A single glutamate, carried on a helix and flanked by more acidic side chains, sets the character of this site. It belongs to cytochrome c oxidase assembly factor 6 from Saccharomycetales, and the binder facing it is a nanobody. Every structure here is a computed model, and every verdict on binding is a prediction drawn from a modelled interface, not a measurement.

Target sequence: MGLFSSEKAEQPDMVKRSSRKVCWEARDKFFACLDKHNIEDAVKNSKEATKNCGAEEKEFEKDCVKSWVEYFKQKRANDIEKERQLKILEERGAIKLDSTTSFK

Starting nanobody, the first template: QVQLVESGGGLVRPGGSLRLSCAASGSIISGYFLGWYRQAPGKQRELVARITSTGRTTYADSVKGRFTISRDNAKNAVYLQMNSLKPEDTAVYYCNAIDADNPFAAYWGQGTQVTVSS

A model of the two together, with the target as the first chain:
Amino acid sequence: MGLFSSEKAEQPDMVKRSSRKVCWEARDKFFACLDKHNIEDAVKNSKEATKNCGAEEKEFEKDCVKSWVEYFKQKRANDIEKERQLKILEERGAIKLDSTTSFK
Amino acid sequence: QVQLVESGGGLVRPGGSLRLSCAASGSIISGYFLGWYRQAPGKQRELVARITSTGRTTYADSVKGRFTISRDNAKNAVYLQMNSLKPEDTAVYYCNAIDADNPFAAYWGQGTQVTVSS
């Protein structure tokens, strides 16, 4: 995992708490634009992302450190694929929807 | 371990609104997929809405346009705004958290009753 430890091991950056909120808001705006243009992988399709969502991307890059920009782009692409897989498992009944226990 | 506690359920007339809240404790849920499921008497539990760790939302067709899921990672919470409620929305609503990095690990709340009746 990039420059930072795993999420559970990372200490909060007290100097950047308000910056984290601004970063996350800019991220959300950029990701909403990507959704509007049906761009799932903004790393592999960076030219298309910049063409359609360049203004939002610039704000995201301004408000977030570079390593977090790349991390969030990759995480979004991974999350979209994981959600797709989850939906398939739910449709097959492979995930128990009425239990507090994990599915095997 | 993640513990999830739902609140905000109740009795409401058709056309009314409710806002459900789910507070998480035990772990930070920012990397989790969060969701609301519901179960009406005699029916299987069904997905109502899901929000990914990066904010992408999915809704059941029956609630699309009426319900809005949101998350507040700073408060370790997820919400469901339910507008234009119908009698068929009557159910126990359950909060759910799924670890996006291990999607076989799921956590459930105990549920909150929503009743839509004249």

Numbering runs sequentially along each chain. The glutamate is the target's Glu83. In the starting model it meets the binder's Phe33, Arg50 and Thr58. Nearby, the binder's Arg50 also forms a salt bridge with the target's Glu90, its Arg56 pairs with Asp35, and its Asp101 pairs with Lys82. Greasy contacts with the target's Leu86, Leu89 and Phe103 fill in between. Each step below changes the current template and asks whether predicted binding improves.

The first step changes serine 30 to threonine and phenylalanine 33 to tyrosine, both in CDR1. The pair is predicted to be damaging. Ser30 has no steady contact with the target, while Phe33 lies against the target's Asp79, Lys82 and Glu83. The new model is too uncertain to show where either replacement settles, so the contacts don't explain the loss, and the template stays.

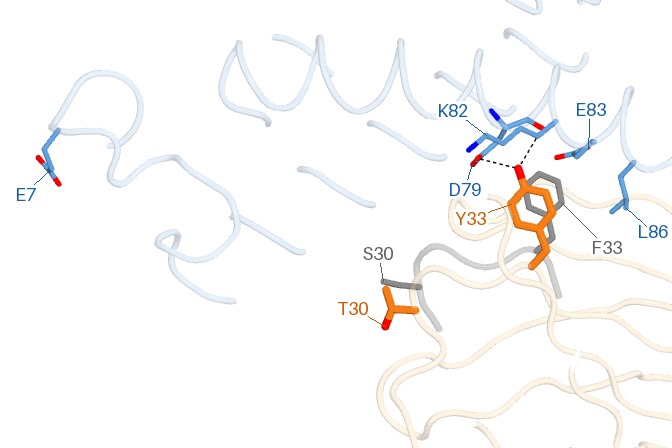
Serine 30 to threonine and phenylalanine 33 to tyrosine, with old side chains in gray, new ones in orange and the target's Asp79, Lys82, Glu83 and Leu86 among the residues in blue. Each close-up shows one of several predicted models, with close polar atoms joined by dashes; the text follows the consensus of the predictions, so the two can differ.

In CDR3, aspartate 101 becomes threonine and phenylalanine 104 becomes tyrosine. Predicted result: damaging. Asp101 holds a salt bridge with the target's Lys82, and Phe104 covers Leu89 and Phe103. No reliable placement emerges for the new side chains. A likely factor is that threonine has no charge to offer Lys82, though the two changes can't be separated here. The template is unchanged.

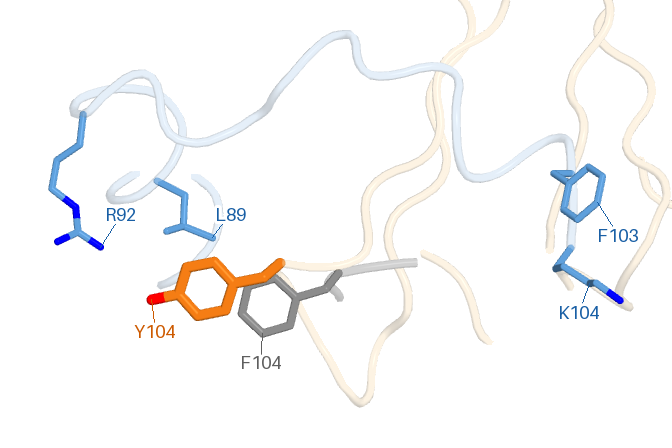
Phenylalanine 104 to tyrosine, beside the target's Leu89, Arg92, Phe103 and Lys104.

Isoleucine 98 to glutamine and phenylalanine 104 to proline come next, again in CDR3. Together they are predicted to be tolerated, with no real gain or loss. Gln98 still rests against the target's Leu86, as Ile98 does. Pro104 gives up Leu89 but keeps Phe103 and reaches Ile95. Preserved greasy contact probably accounts for the even result. The template is kept.

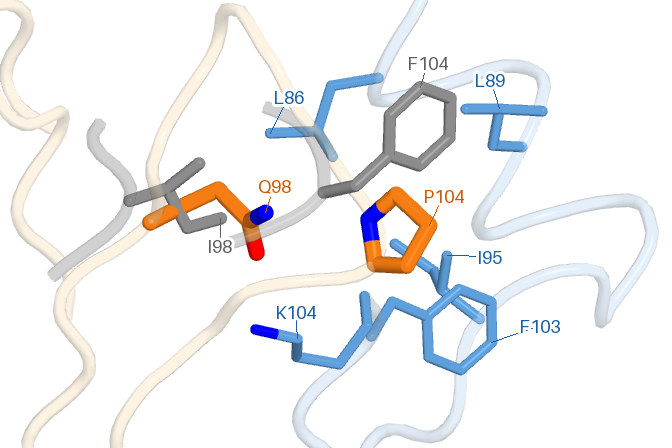
Isoleucine 98 to glutamine and phenylalanine 104 to proline, near the target's Leu86, Leu89, Ile95 and Phe103.

Now phenylalanine 104 to tyrosine is tried alone, and it is predicted to be tolerated. Tyr104 leaves the target's Leu89 and Phe103 for Ile95, while the binder's Ala100 gains contact with Lys82. The ring remains aromatic, which may be enough. Since this change costs little by itself, the earlier loss alongside threonine 101 points towards the missing aspartate, or towards the combination. The template stays.

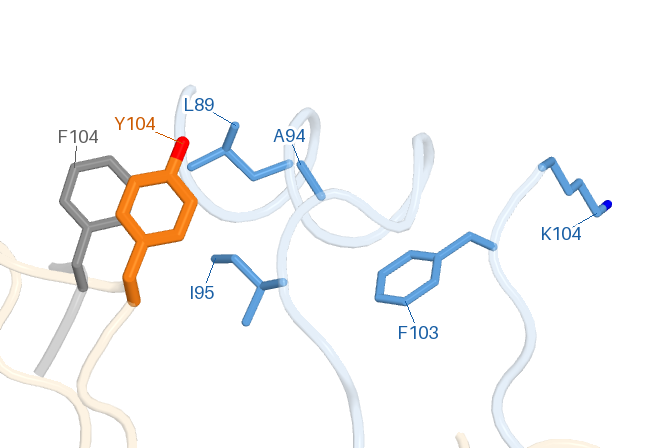
Phenylalanine 104 to tyrosine on its own, with the target's Leu89, Ile95, Phe103 and Lys104.

Two CDR2 changes follow: threonine 52 to lysine and threonine 58 to alanine. They are predicted to be strongly damaging. Thr52 only grazes the target's Asp79 and Glu83, whereas Thr58 hydrogen-bonds to Glu83. The new arrangement can't be modelled with confidence. Alanine has no hydroxyl with which to replace that bond, a plausible part of the cost, but the share owed to Lys52 is unknown. Neither change is carried forward.

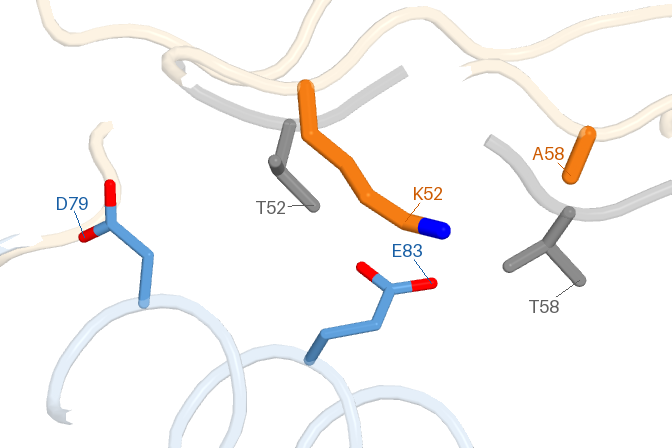
Threonine 52 to lysine and threonine 58 to alanine, facing the target's Asp79 and Glu83.

Phenylalanine 33 to tryptophan is paired with threonine 52 to asparagine, and the result is predicted to be tolerated. Trp33 keeps the target's Asp79, Lys82 and Glu83 and adds Leu86; Asn52 gains a hydrogen bond to Asp79. But the binder shifts, Ser53 loses its own hydrogen bond to Asp79, and Arg45 loses contacts with Leu97 and Asp98. Gains and losses seem to offset each other. The template remains.

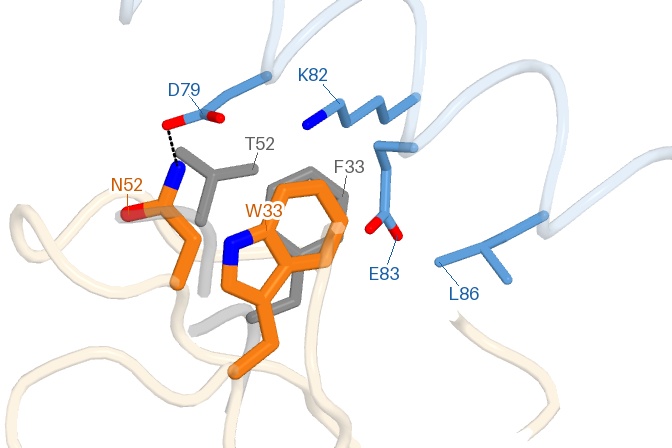
Phenylalanine 33 to tryptophan and threonine 52 to asparagine, with the target's Asp79, Lys82, Glu83 and Leu86.

Alanine 105 to lysine, in CDR3, is predicted to be tolerated. Ala105 has no steady partner on the target, and Lys105 manages only a glancing touch on Asp98. The binder shifts slightly, costing Arg45 its contact with Asp98 and Trp108 its contact with Leu97. The new positive charge perhaps finds too little to pair with. The template does not change.

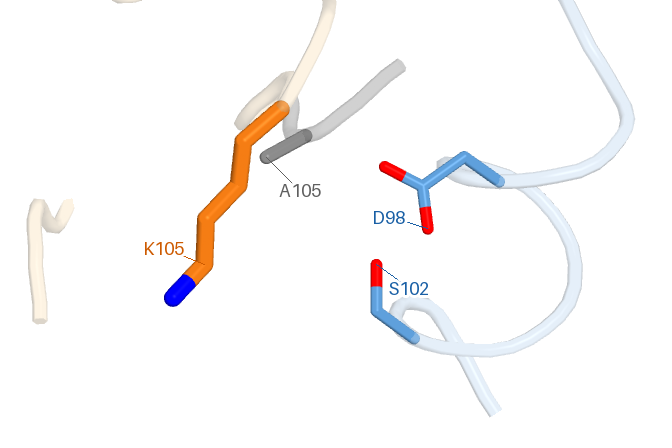
Alanine 105 to lysine, near the target's Asp98 and Ser102.

The next pair is arginine 50 to tyrosine, in CDR2, and alanine 105 to proline. It is predicted to be damaging. Arg50 lies along the target's Glu83 and Leu86 and forms a salt bridge with Glu90. Tyrosine cannot supply that positive charge, which probably hurts, although Pro105 could contribute too. The modelled position is unreliable, and the template holds.

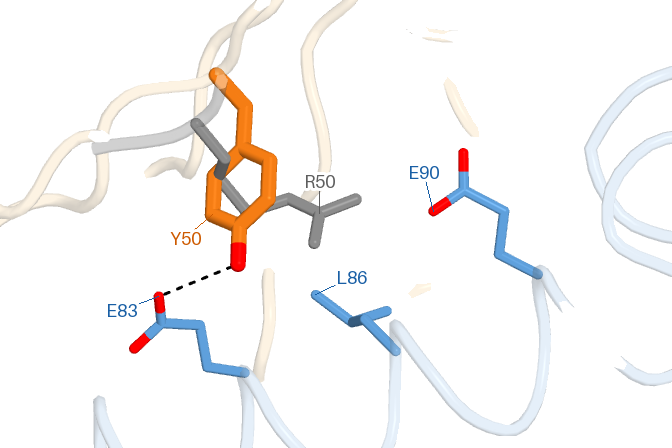
Arginine 50 to tyrosine, with the target's Glu83, Leu86 and Glu90.

Threonine 54 becomes arginine while phenylalanine 104 becomes tryptophan, a combination predicted to be damaging. Thr54 sits on the target's Lys75, and Phe104 on Leu89 and Phe103. Neither new side chain can be placed with confidence. An arginine beside Lys75 would bring like charges together, one possible reason; the effect of Trp104 can't be isolated. The template stays as it is.

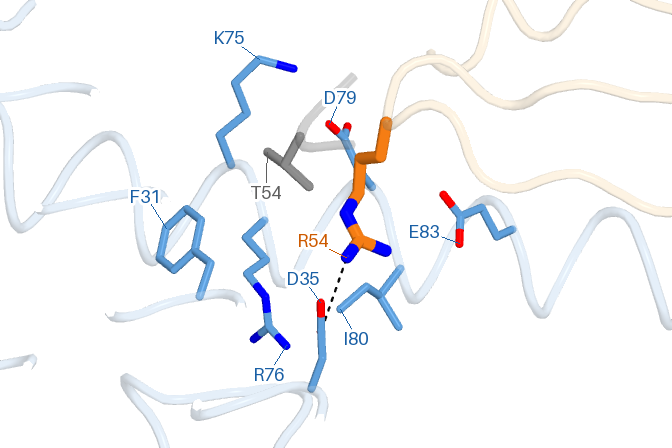
Threonine 54 to arginine, among target residues including Asp35, Lys75, Arg76 and Asp79.

Arginine 50 to valine, tested alone, is predicted to be strongly damaging. The template's arginine pairs with the target's Glu90 and also covers Glu83 and Leu86. Valine is shorter and uncharged, so that pairing is no longer possible, and no trustworthy model replaces it. With only one change made, the loss belongs to this position. The template keeps Arg50.

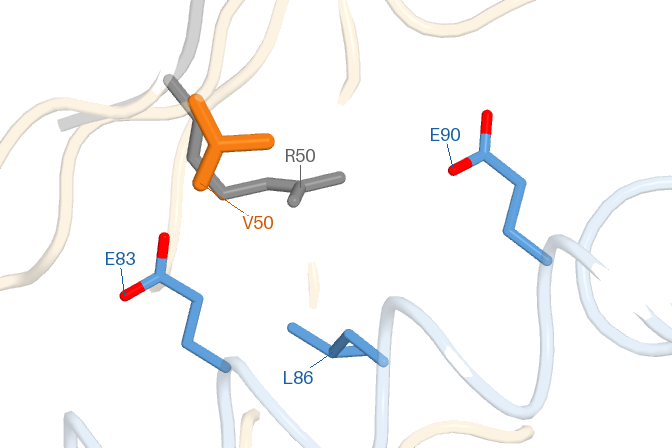
Arginine 50 to valine, opposite the target's Glu83, Leu86 and Glu90.

Isoleucine 98 to phenylalanine is predicted to be tolerated. Before and after, the side chain rests on the target's Leu86. One greasy group replaces another, which fits the lack of any clear effect. The template is retained.

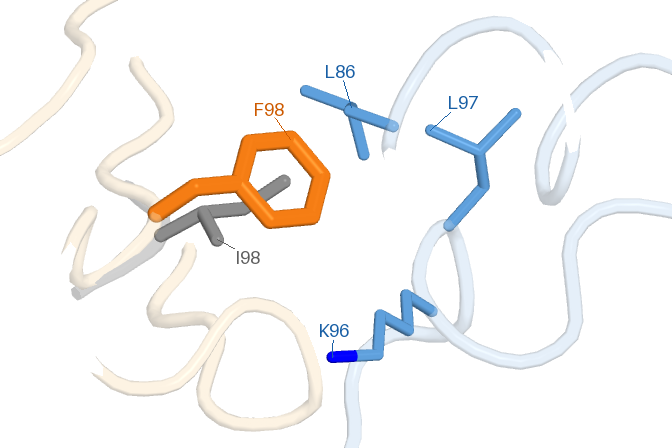
Isoleucine 98 to phenylalanine, near the target's Leu86, Lys96 and Leu97.

Arginine 56 to aspartate, in CDR2, reverses a charge and is predicted to be damaging. Arg56 forms a salt bridge with the target's Asp35 and leans on Ile80, despite having the like-charged Arg76 close by. An aspartate would probably repel Asp35 instead of pairing with it. Its actual position is unclear in the model. The template keeps its arginine.

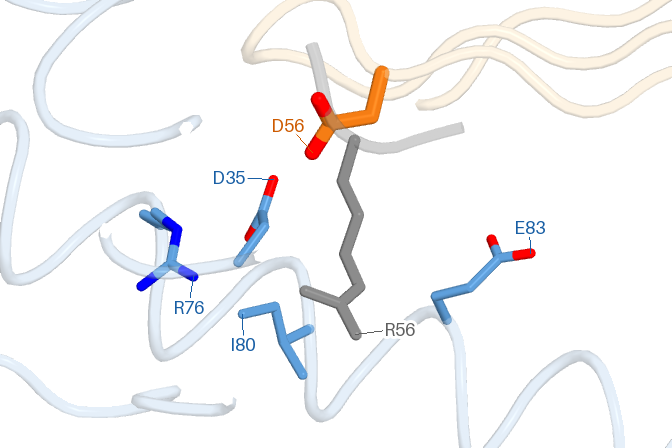
Arginine 56 to aspartate, with the target's Asp35, Arg76, Ile80 and Glu83.

Serine 53 to histidine and proline 103 to phenylalanine are predicted to be damaging as a pair. Ser53 hydrogen-bonds to the target's Asp79; Pro103 makes only marginal contact with Leu86. Both replacements are bulkier, which may disturb the fit, but the model is too unsure to say which matters. The template is untouched.

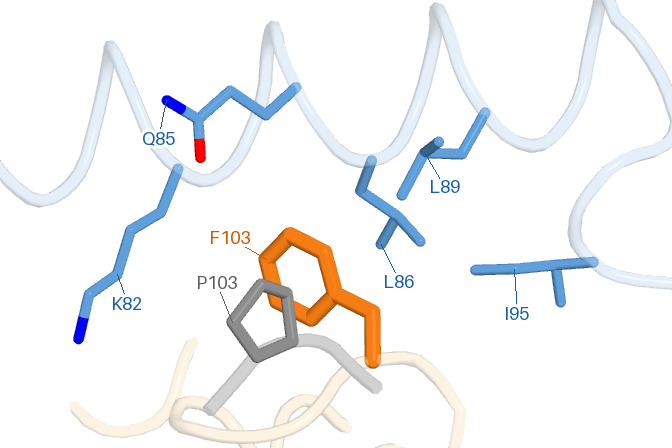
Proline 103 to phenylalanine, around the target's Lys82, Gln85, Leu86 and Leu89.

The same two positions change again, serine 53 to tyrosine and proline 103 to glycine, and this version is predicted to be advantageous. Tyr53 trades the hydrogen bond to the target's Asp79 for contact with Lys75. Gly103 has no steady contact, yet Phe104 now reaches Lys82 and Gln85. Glycine's flexibility may help the loop settle, though the credit can't be divided. Tyr53 and Gly103 enter the template.

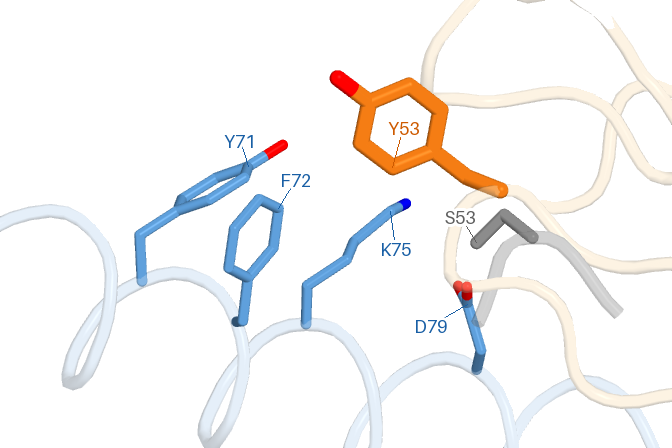
Serine 53 to tyrosine, beside the target's Tyr71, Phe72, Lys75 and Asp79.

From this template, threonine 52 changes to isoleucine and tyrosine 53 to serine. The pair is predicted to be advantageous. Ile52 keeps the target's Asp79 and Glu83 and adds Ile80, a greasy match that may help. Ser53 restores the hydrogen bond to Asp79, and, as the binder shifts, Arg50 gains a salt bridge with Glu83. Which change matters more is unresolved. The template now carries Ile52, Ser53 and Gly103.

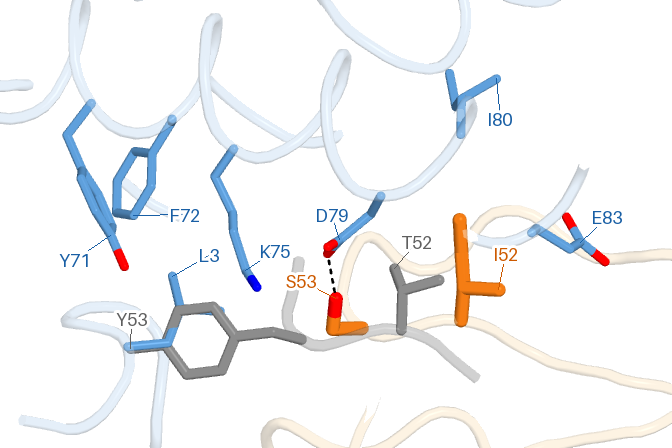
Threonine 52 to isoleucine and tyrosine 53 to serine, near the target's Lys75, Asp79, Ile80 and Glu83.

Alanine 105 to lysine returns on this newer template, where it is predicted to be advantageous. Lys105 still has no steady contact with the target; the visible gain is Arg56 resting against Asp35. The contacts don't really explain the improvement, but the contrast with the earlier neutral result shows that a change can depend on its background. Lys105 joins the template.

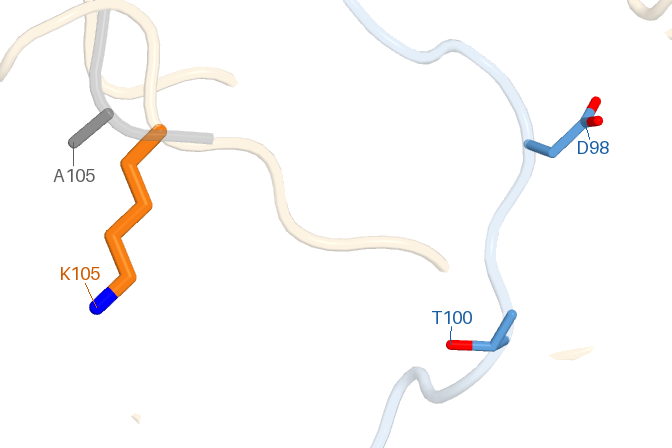
Alanine 105 to lysine, near the target's Asp98 and Thr100.

Phenylalanine 33 to tryptophan now accompanies isoleucine 52 to leucine, and the pair is predicted to be damaging. Trp33 again adds the target's Leu86, but Leu52 keeps only Asp79, losing Ile80 and Glu83. Arg45 also lets go of Leu97. Leucine's different shape may suit this spot less well, though tryptophan could share the blame. The template stays.

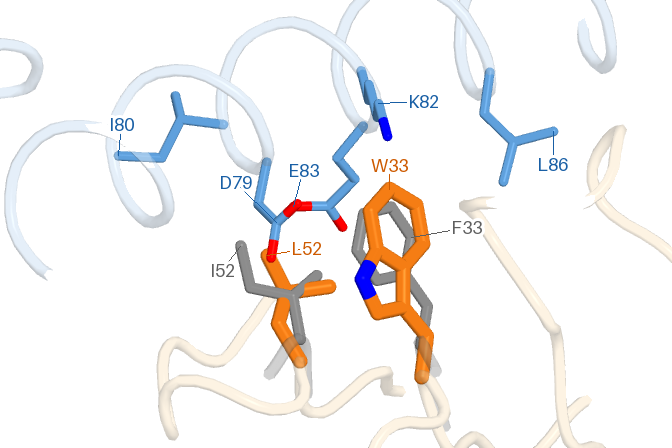
Phenylalanine 33 to tryptophan and isoleucine 52 to leucine, with the target's Asp79, Ile80, Glu83 and Leu86.

Phenylalanine 33 to tyrosine and phenylalanine 104 to tyrosine are predicted to be strongly damaging together. Tyr33 gains hydrogen bonds to the target's Asp79 and Tyr104 gains one to the backbone of Lys82. Meanwhile Ile52 loses Ile80, and Arg56 loses its salt bridge with Glu40. Those losses may outweigh the added polar contacts, but the size of the drop remains poorly explained. The template is unchanged.

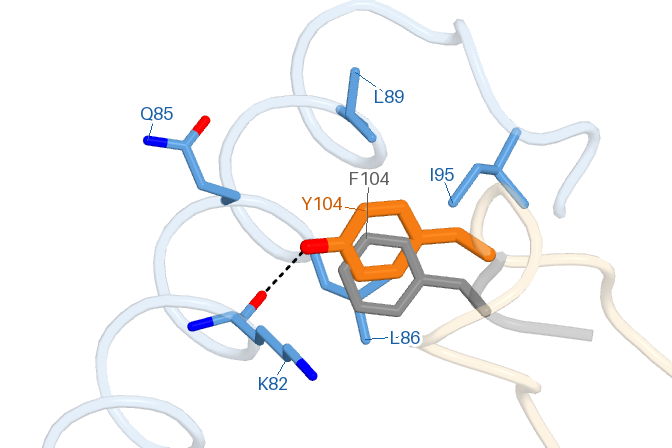
Phenylalanine 104 to tyrosine, with the target's Lys82, Gln85, Leu86, Leu89 and Ile95.

The best design is therefore the template with isoleucine 52, glycine 103 and lysine 105. Position 53 is serine, as at the start. Its binding is predicted to be far better than the starting nanobody's, with moderate confidence in the modelled interface.

Final nanobody: QVQLVESGGGLVRPGGSLRLSCAASGSIISGYFLGWYRQAPGKQRELVARIISTGRTTYADSVKGRFTISRDNAKNAVYLQMNSLKPEDTAVYYCNAIDADNGFKAYWGQGTQVTVSS

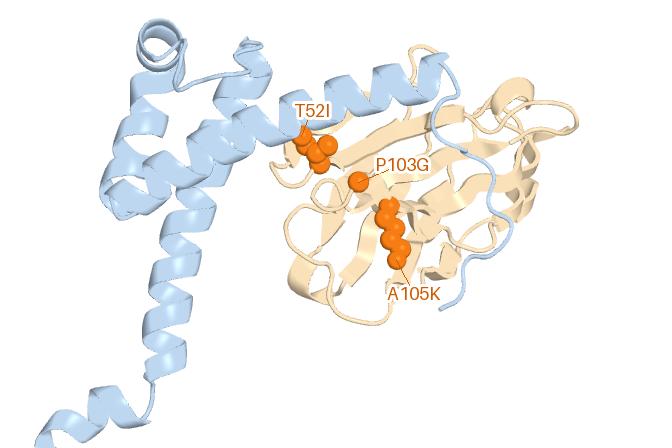
The whole final complex, with the target in pale blue, the binder in pale orange and the side chains that differ from the start as orange spheres.

What does this target want from a binder? The predictions favor positive charge facing its acidic residues: arginine at 50 for Glu83 and Glu90, and arginine at 56 for Asp35 and Glu40. Removing the first or reversing the second is predicted to be damaging. An aspartate at 101 suits the target's Lys75 and Lys82, though its replacement was tested only alongside another change.

Between these charges, position 52 favors a greasy, branched side chain such as isoleucine against Ile80. Small polar residues fit at 53 and 58, for Asp79 and Glu83. Phenylalanine is the safest choice at 33: both tyrosine pairings do badly, and tryptophan is tolerated in one pairing but not the other. Position 98 is forgiving so long as contact with Leu86 survives. Position 104 favors a greasy or aromatic group, with outcomes that depend on its companions. Glycine at 103 and lysine at 105 accompany gains without steady contacts of their own, so their roles remain uncertain.

Avoid losing the arginines, and be wary of placing extra positive charge near Lys75 or assuming that one more hydrogen bond means stronger predicted binding.